Client: One aspartate of my target, an archaeal rhodanese-like domain-containing protein, sits on a strand with both a lysine and a glutamate of the binder nearby. I want to understand the site around it.

The target sequence is: MKIQAVLILLMINLSGCLHSAEDSDAWIRVDAKTFHANVEEMGDAFILDVRTSEEWEDDGHLEGAFLVQHDEIELELDNLPTDKDTTILLYCRSGNRSQVAAKALVTLGFTDIIELESGINGWKDAGYPVNYGA

The starting binder, a helical minibinder of 68 residues, is: QMLEILEEFFAANPGLVVSDEDEREMKAVFREQRKGLSPGQIEESLAMERFFRREARRRREAARRRAQ

The predicted pose of the binder on its target:
């Protein structure tokens, strides 16, 4: 495929330093600016909020997000995408619970997980919008 | 800068249409690329993927309109 050949060449040129195997986890953590760009540009991504329903309603949540509490991920398969290659845009309040959720998603076979390192706190601090209520 | 090279590639190939299957394959390539990259390289890889997917969809939509 012509496009694949070009991208292989780009990967060869981007390859520089290798990090340790522990630094190349099955998911990545990004800042609020990068997370926002992905929310805006990846319309088929699944935005996953792993906080509580009270936080969702009272503290605000991202437009288009789905709520599954971080400790219920493995119990709520029906509320997650069936395509395990779906990009998951994952956040909690401050970045702690979302790491627990990311590990659960990896266990379930999801291959493309992007975690907001700061949680929604950093999203709000950057001035990005939230919705309130159920 | 790799994003600029990717942009120039698509500009030089205005008739190129990226199929759904090709997009899925390249998504996996981008995912594998990010393993072992620094935070700055990860950000560039994500920007490349955002451009690639946006451009692929724009071109498929344009091709669909021509076929109607």
């Amino acid at each position: 495929m012509k496009i694949q050949a070009v991208l292989i060449l780009l990967m060869i040129n981007l390859s520089g330093c290798l990090h340790s195997a522990e630094d190349s986890d099955a998911w990545i953590r990004v800042d609020a600016k990068t997370f926002h760009a992905n929310v805006e540009e990846m319309g088929d991504a699944f935005i996953l909020d792993v906080r509580t329903s009270e936080e969702w309603e009272d503290d605000g949540h991202l437009e288009g997000a789905f709520l599954v509490q971080h400790d219920e991920i493995e119990l709520e398969l029906d509320n997650l995408p069936t395509d395990k290659d779906t990009t998951i845009l994952l956040y909690c309040r401050s970045g702690n619970r979302s790491q627990v959720a990311a590990k659960a998603l990896v266990t379930l076979g999801f291959t493309d997980i992007i975690e907001l390192e700061s949680g929604i706190n950093g999203w709000k601090d950057a001035g990005y919008p939230v919705n309130y209520g159920a | 800068q790799m994003l600029e090279i990717l942009e120039e590639f698509f500009a030089a190939n205005p008739g190129l249409v990226v199929s759904d299957e090709d997009e899925r394959e390249m998504k996996a390539v981008f995912r594998e690329q990010r393993k072992g990259l620094s935070p700055g390289q990860i950000e560039e890889s994500l920007a490349m993927e955002r451009f690639f997917r946006r451009e692929a969809r724009r071109r498929r939509e344009a091709a669909r309109r021509r076929a109607q």

Consultant: That is the target's Asp112. Every structure and binding outcome here is an in silico prediction, with nothing measured. Each mutant is built on the best design so far and compared with it.

Client: Binder Lys27, in helix 2, forms a salt bridge with Asp112 and hydrogen bonds to the target's Thr87 and Asp85 backbone. Ile5, in helix 1, has no steady contact. True or false: Ile5Glu with Lys27Asp makes a weaker binder.

Consultant: True, it is predicted to be weaker, and it has no reliable pose. Aspartate probably brings negative charge toward Asp112 while removing a hydrogen bond donor, though the two replacements share this result.

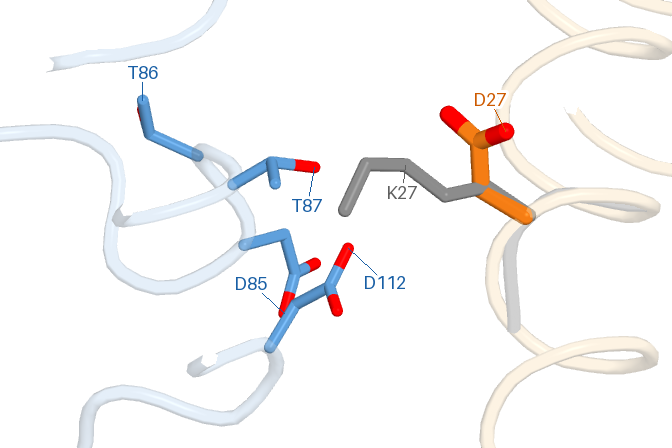
Lys27Asp, laid onto the earlier pose, near target Asp85, Thr87 and Asp112, with the old side chain gray, the new one orange and target residues blue. These views use one predicted model apiece and draw its polar contacts as dashes; the discussion ignores those that don't recur across predictions.

Client: Glu32, also in the binder's helix 2, makes no lasting contact. Could Glu32Arg cost the binder some of its grip?

Consultant: No, the predicted grip stays about as before. Arg32 finds no steady partner either, which may explain why reversing the charge matters little. Binder Phe30 now rests against target Met11, but the replacement is not kept.

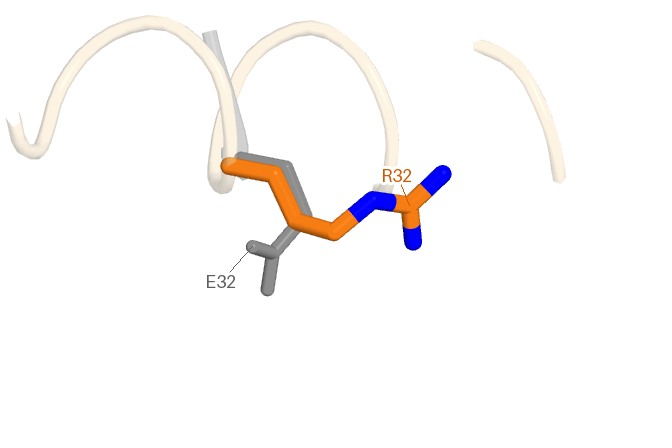
Glu32Arg, with no target residue close enough to be drawn.

Client: Back to Ile5, which has no regular partner on the target. Would Ile5Ala hurt the grip?

Consultant: No, modelled binding holds steady. Alanine makes no lasting contact either and suits a helix, so the larger side chain seems dispensable. The starting design remains the best design so far.

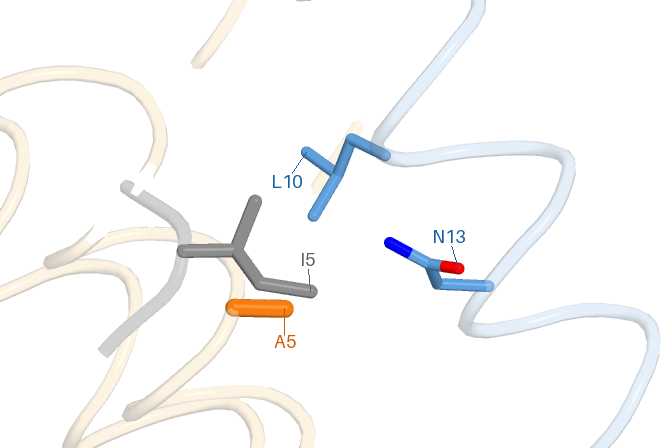
Ile5Ala near target Leu10 and Asn13.

Client: Arg34, in helix 2, only grazes target Ile28 and Asp112. If the binder carried Arg34Tyr, would its binding get stronger?

Consultant: No, it is expected to weaken instead, and its placement becomes uncertain. Such light contacts explain little, though losing a positive charge near Asp112 or adding a rigid ring might matter.

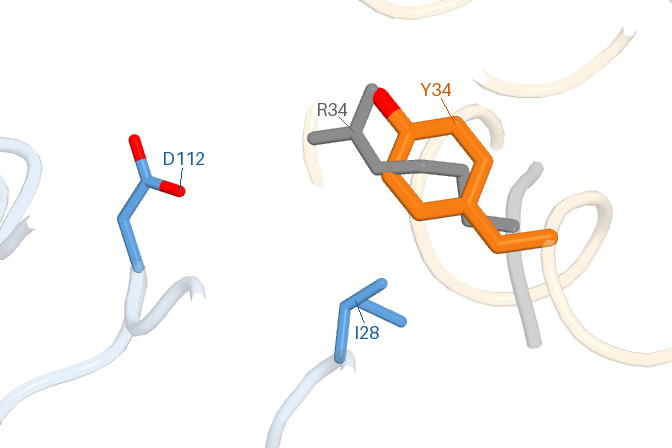
Arg34Tyr near target Ile28 and Asp112.

Client: Take Lys27 alone, with its links to target Asp85, Thr87 and Asp112. True or false: Lys27His makes a weaker binder.

Consultant: True, predicted binding drops, with no dependable pose. Histidine is shorter and mostly uncharged at neutral pH, so it probably cannot sustain the salt bridge while reaching the other partners.

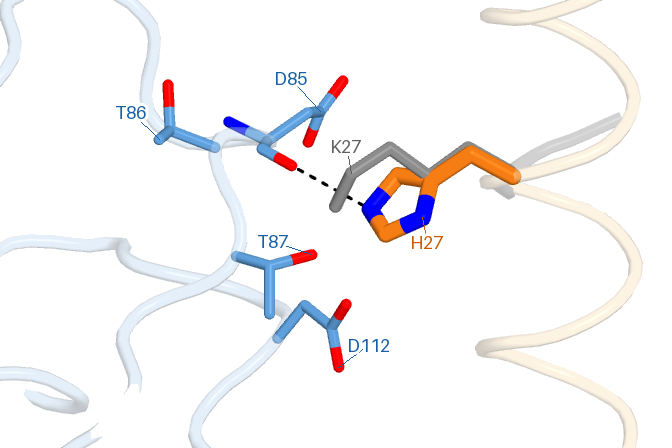
Lys27His near target Asp85, Thr86, Thr87 and Asp112.

Client: Binder Leu16, in a loop, has no steady contact, while Ile42, in helix 3, leans on target Ile28. Could Leu16Gln with Ile42Thr cost some grip?

Consultant: Yes, the computed grip loosens, and how the mutant sits is unclear. Both replacements trade a hydrophobic side chain for a polar one. Threonine may cover Ile28 less well, but either change could be responsible.

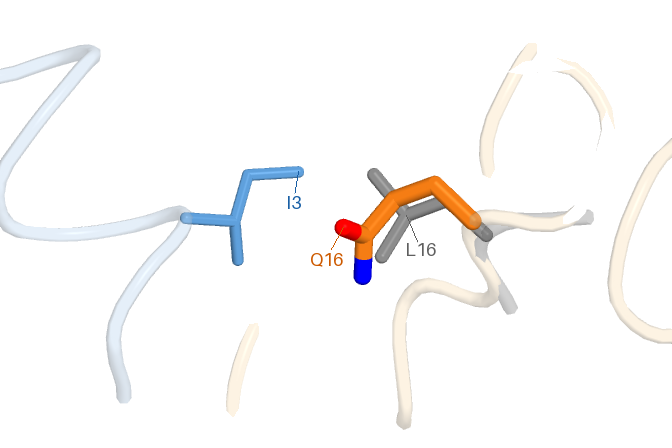
Leu16Gln near target Ile3.

Client: Phe10, in helix 1, has no lasting target contact, and Arg53, in helix 3, forms a salt bridge with target Asp44. Would Phe10Met with Arg53Lys hurt the grip?

Consultant: Yes, binding is predicted to weaken, without a trustworthy pose. Lysine keeps the charge but lacks arginine's broad hydrogen bonding group, and losing Phe10 might disturb the binder's own packing. This mutant cannot separate those explanations.

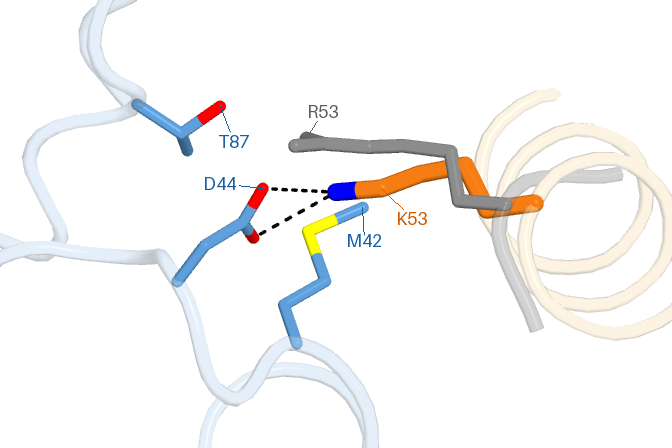
Arg53Lys near target Met42, Asp44 and Thr87.

Client: Leu46, in helix 3, lies against target Ile28. If the binder carried Leu46Thr, would it bind more strongly?

Consultant: No, modelled binding weakens instead, and the pose is in doubt. Threonine is smaller, more polar and less comfortable in a helix, so it probably serves this hydrophobic patch poorly.

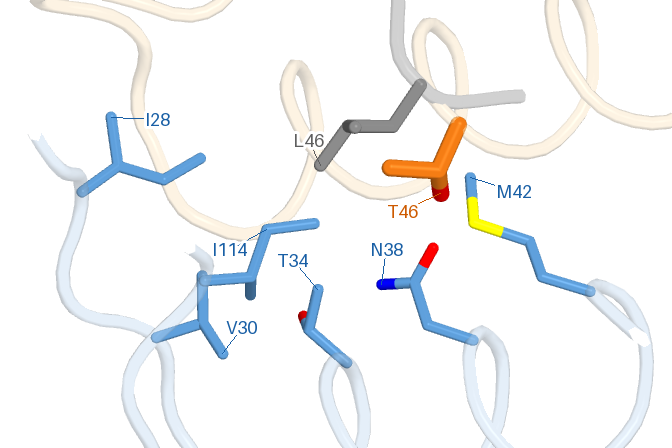
Leu46Thr near target Ile28, Val30, Met42 and Ile114.

Client: Gln33, in helix 2, rests on target Leu14. True or false: Gln33Tyr makes a weaker binder.

Consultant: True, it is expected to bind less well, with no convincing placement. A bulky ring may fit badly against that target helix, where a flexible glutamine can adjust.

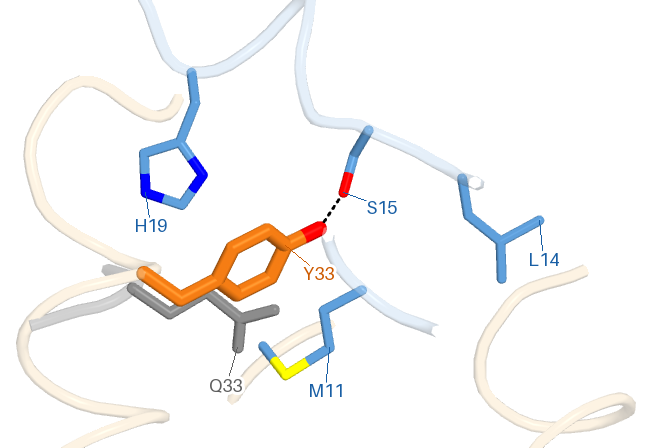
Gln33Tyr near target Met11, Leu14, Ser15 and His19.

Client: Arg31, in helix 2, hydrogen bonds to the backbone of target Thr111 and lies against Thr111 and Asp112. Glu44, in helix 3, has no steady partner. Could Arg31His with Glu44Leu cost some grip?

Consultant: Yes, the predicted grip loosens, and no pose stands out. Histidine may fall short of the Thr111 backbone, although the leucine could contribute to the loss too.

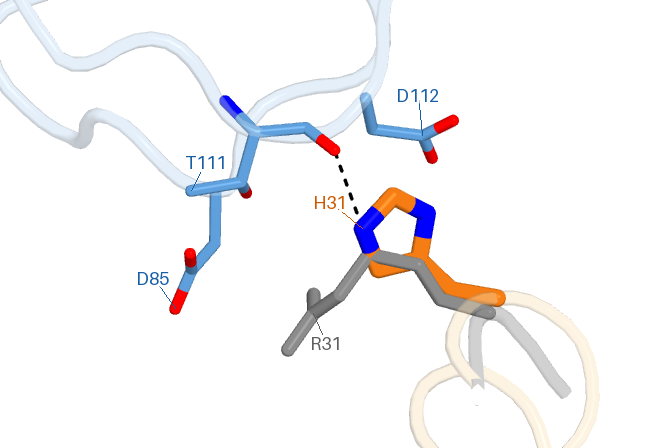
Arg31His near target Asp85, Thr111 and Asp112.

Client: Would Arg31Ser alone, at that same contact with Thr111 and Asp112, hurt the grip?

Consultant: Yes, it weakens computed binding and leaves the pose unresolved. This time position 31 is isolated. Serine, like histidine, lacks arginine's reach and dependable positive charge, which seem useful beside a backbone carbonyl and an aspartate.

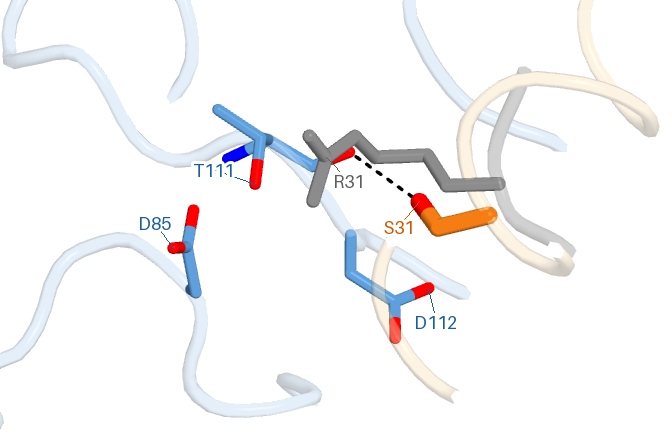
Arg31Ser near target Asp85, Thr111 and Asp112.

Client: Lys27 still links target Asp85, Thr87 and Asp112. If the binder carried Lys27Val, would its binding get stronger?

Consultant: No, the prediction is weaker binding, with an unreliable pose. Valine's short hydrocarbon side chain offers neither charge nor hydrogen bonds, so it presumably leaves that polar cluster unanswered.

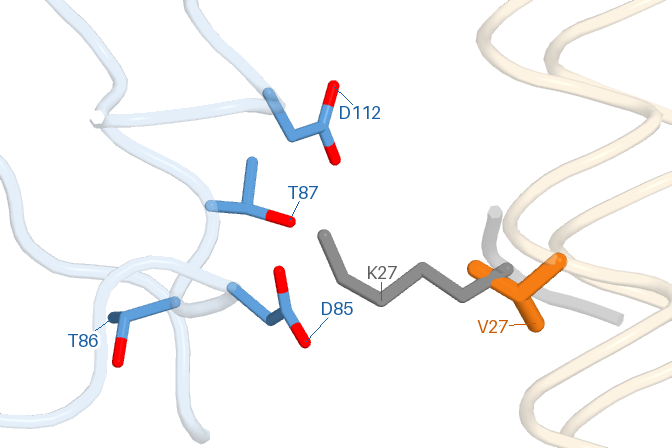
Lys27Val near target Asp85, Thr86, Thr87 and Asp112.

Client: Leu3, near the start of helix 1, makes no steady target contact. True or false: Leu3Tyr makes a weaker binder.

Consultant: True, modelled binding falls, and the binder cannot be placed with confidence. The contacts do not explain this. The starting design is still the best design so far.

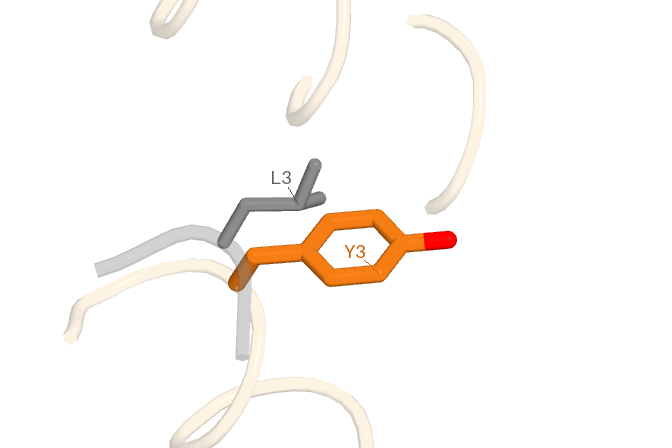
Leu3Tyr, with no target residue close enough to be drawn.

Client: Could Lys27Arg cost some grip, given the lysine's salt bridge to Asp112 and hydrogen bonds to Thr87 and the Asp85 backbone?

Consultant: No, the predicted grip tightens greatly. Arg27 keeps all those interactions, and binder Arg31 gains a salt bridge with Asp112. Arginine retains the reach and charge that aspartate, histidine and valine lack, and its flat guanidinium group probably serves several acceptors at once better than lysine's amine. This becomes the best design so far, and Arg27 is carried forward.

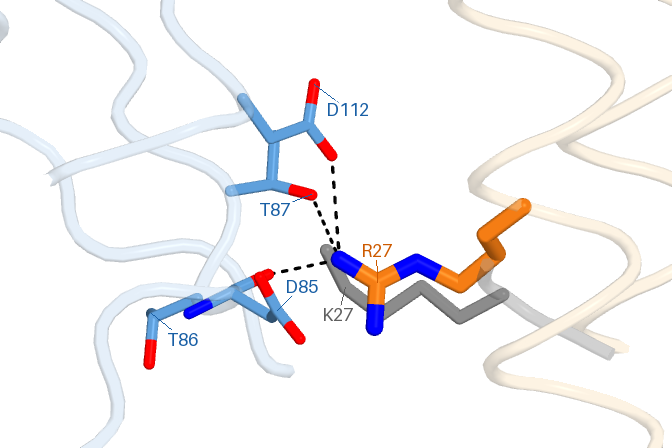
Lys27Arg near target Asp85, Thr86, Thr87 and Asp112.

Client: In that design, Leu6 in helix 1 has no lasting contact, and Leu46 still meets target Ile28. Would Leu6Phe with Leu46Phe hurt the grip?

Consultant: Yes, predicted binding is far weaker, and the binder shifts position. Phe6 lies against target Leu7 and Leu10, Phe46 against Asp25, Ala26, Trp27 and Ile28, and binder Met26 reaches target Met11. Arg27 loses its earlier bonds, taking up a salt bridge with Asp85 and a hydrogen bond to Thr111 instead. The new packing apparently cannot make up for that rearrangement, but neither phenylalanine can be blamed alone.

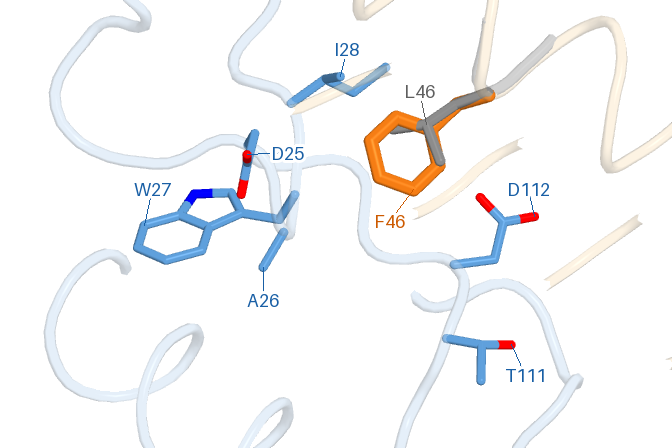
Leu46Phe, with the old binder laid onto the new pose, near target Asp25, Ala26, Trp27 and Ile28.

Client: In the best design so far, Gln33 has no steady contact, and Ile42 just brushes target Ile28 and Val30. If it carried Gln33Asn with Ile42Arg, would binding get stronger?

Consultant: No, it is expected to weaken sharply, with no credible pose. Arginine puts a charge beside hydrophobic residues, and asparagine is a poorer helix former than glutamine. Either could matter, and neither is kept.

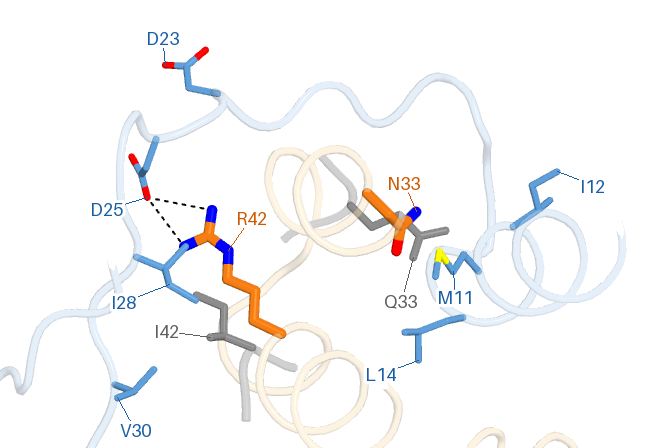
Gln33Asn and Ile42Arg near target Met11, Leu14, Ile28 and Val30.

Client: Glu32 still lacks a steady partner, and Leu46 sits against target Ile28. True or false: Glu32Arg with Leu46Phe makes a weaker binder.

Consultant: False, it is predicted to be a much stronger one. Arg32 rests on target His19, while Phe46 nestles among Ile28, Val30, Thr34, Asn38, Met42 and Ile114. Binder Asp22, Gln33 and Arg34 also gain packing against target Gln4, Ser15 and Ile28, respectively. Both replacements join Arg27 in the best design so far.

Client: How does that square with their earlier results?

Consultant: The ring plausibly fills a largely hydrophobic hollow better than leucine or threonine, but alongside Phe6 it sits elsewhere, so context seems to matter. Glu32Arg alone changes little in the starting design, which lacks Arg27. Neither replacement appears singly on the Arg27 design, so the credit belongs to the pair.

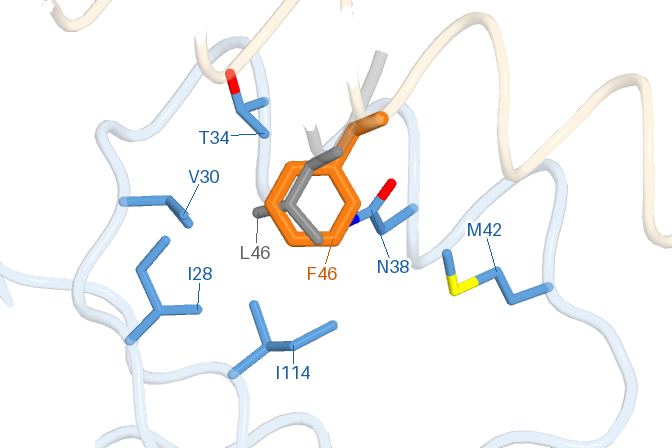
Leu46Phe near target Ile28, Val30, Thr34, Asn38, Met42 and Ile114.

Client: With Arg32 now lying against target His19, could Arg32Tyr cost some grip?

Consultant: Yes, the modelled grip loosens severely, and the pose becomes uncertain. Glutamate and arginine are both tolerated here, so perhaps a rigid ring fits poorly beside the His19 loop. The lost arginine contact may also count. Arg32 stays.

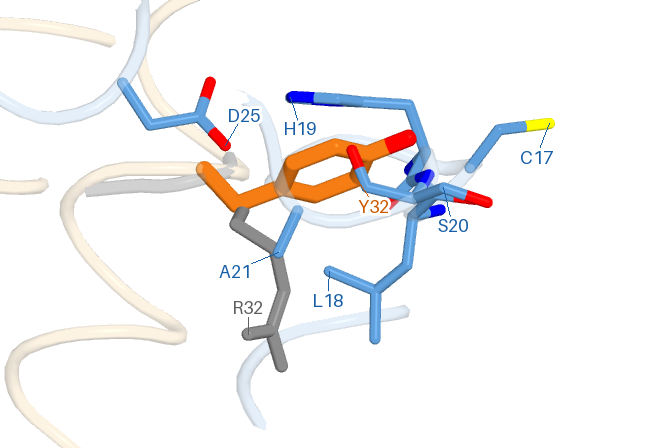
Arg32Tyr, laid onto the earlier pose, near target Leu18, His19, Ser20 and Asp25.

Client: Which design comes out best overall?

Consultant: The one with Lys27Arg, Glu32Arg and Leu46Phe. It is predicted to bind far better than the start, with a confidently modelled interface.

Its sequence is: QMLEILEEFFAANPGLVVSDEDEREMRAVFRRQRKGLSPGQIEESFAMERFFRREARRRREAARRRAQ

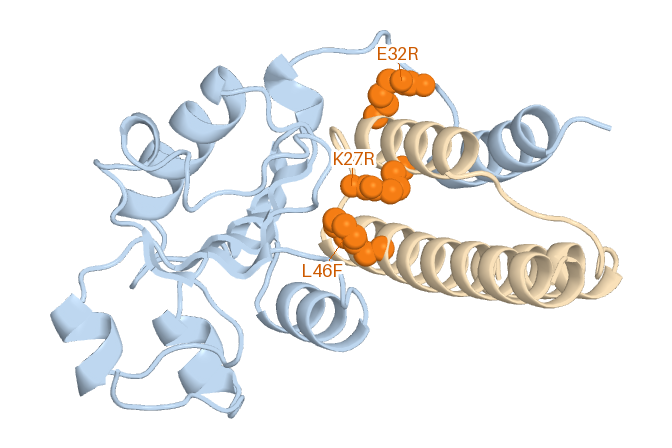
The whole final complex, with the target pale blue, the binder pale orange and the side chains that differ from the start as orange spheres.

Client: So what does this target want from a binder?

Consultant: The predictions favor long, positive hydrogen bond donors around target Asp112: binder Arg27, which also reaches Thr87 and the Asp85 backbone, and Arg31, which holds the Thr111 backbone. They favor a large hydrophobic side chain at 46 against target Ile28, Val30, Met42 and Ile114, specifically phenylalanine when paired with Arg32 beside His19.

In the final model, binder Arg50 and Arg54 pair with target Glu41, and Arg53 and Arg57 with Asp44, while Phe9, Met26, Val29 and Phe30 cover the hydrophobic helix bearing target Val6, Leu7, Ile8 and Met11. None of these is changed on its own, so their individual worth is uncertain.

The predictions argue against short or uncharged side chains at binder positions 27 and 31, threonine at 46, and tyrosine at 3, 32, 33 or 34. Polar or charged residues at 42 also look unfavorable, though that evidence comes only from paired replacements. Avoid extra packing, too, when it comes with a shift that pulls Arg27 away from Asp112.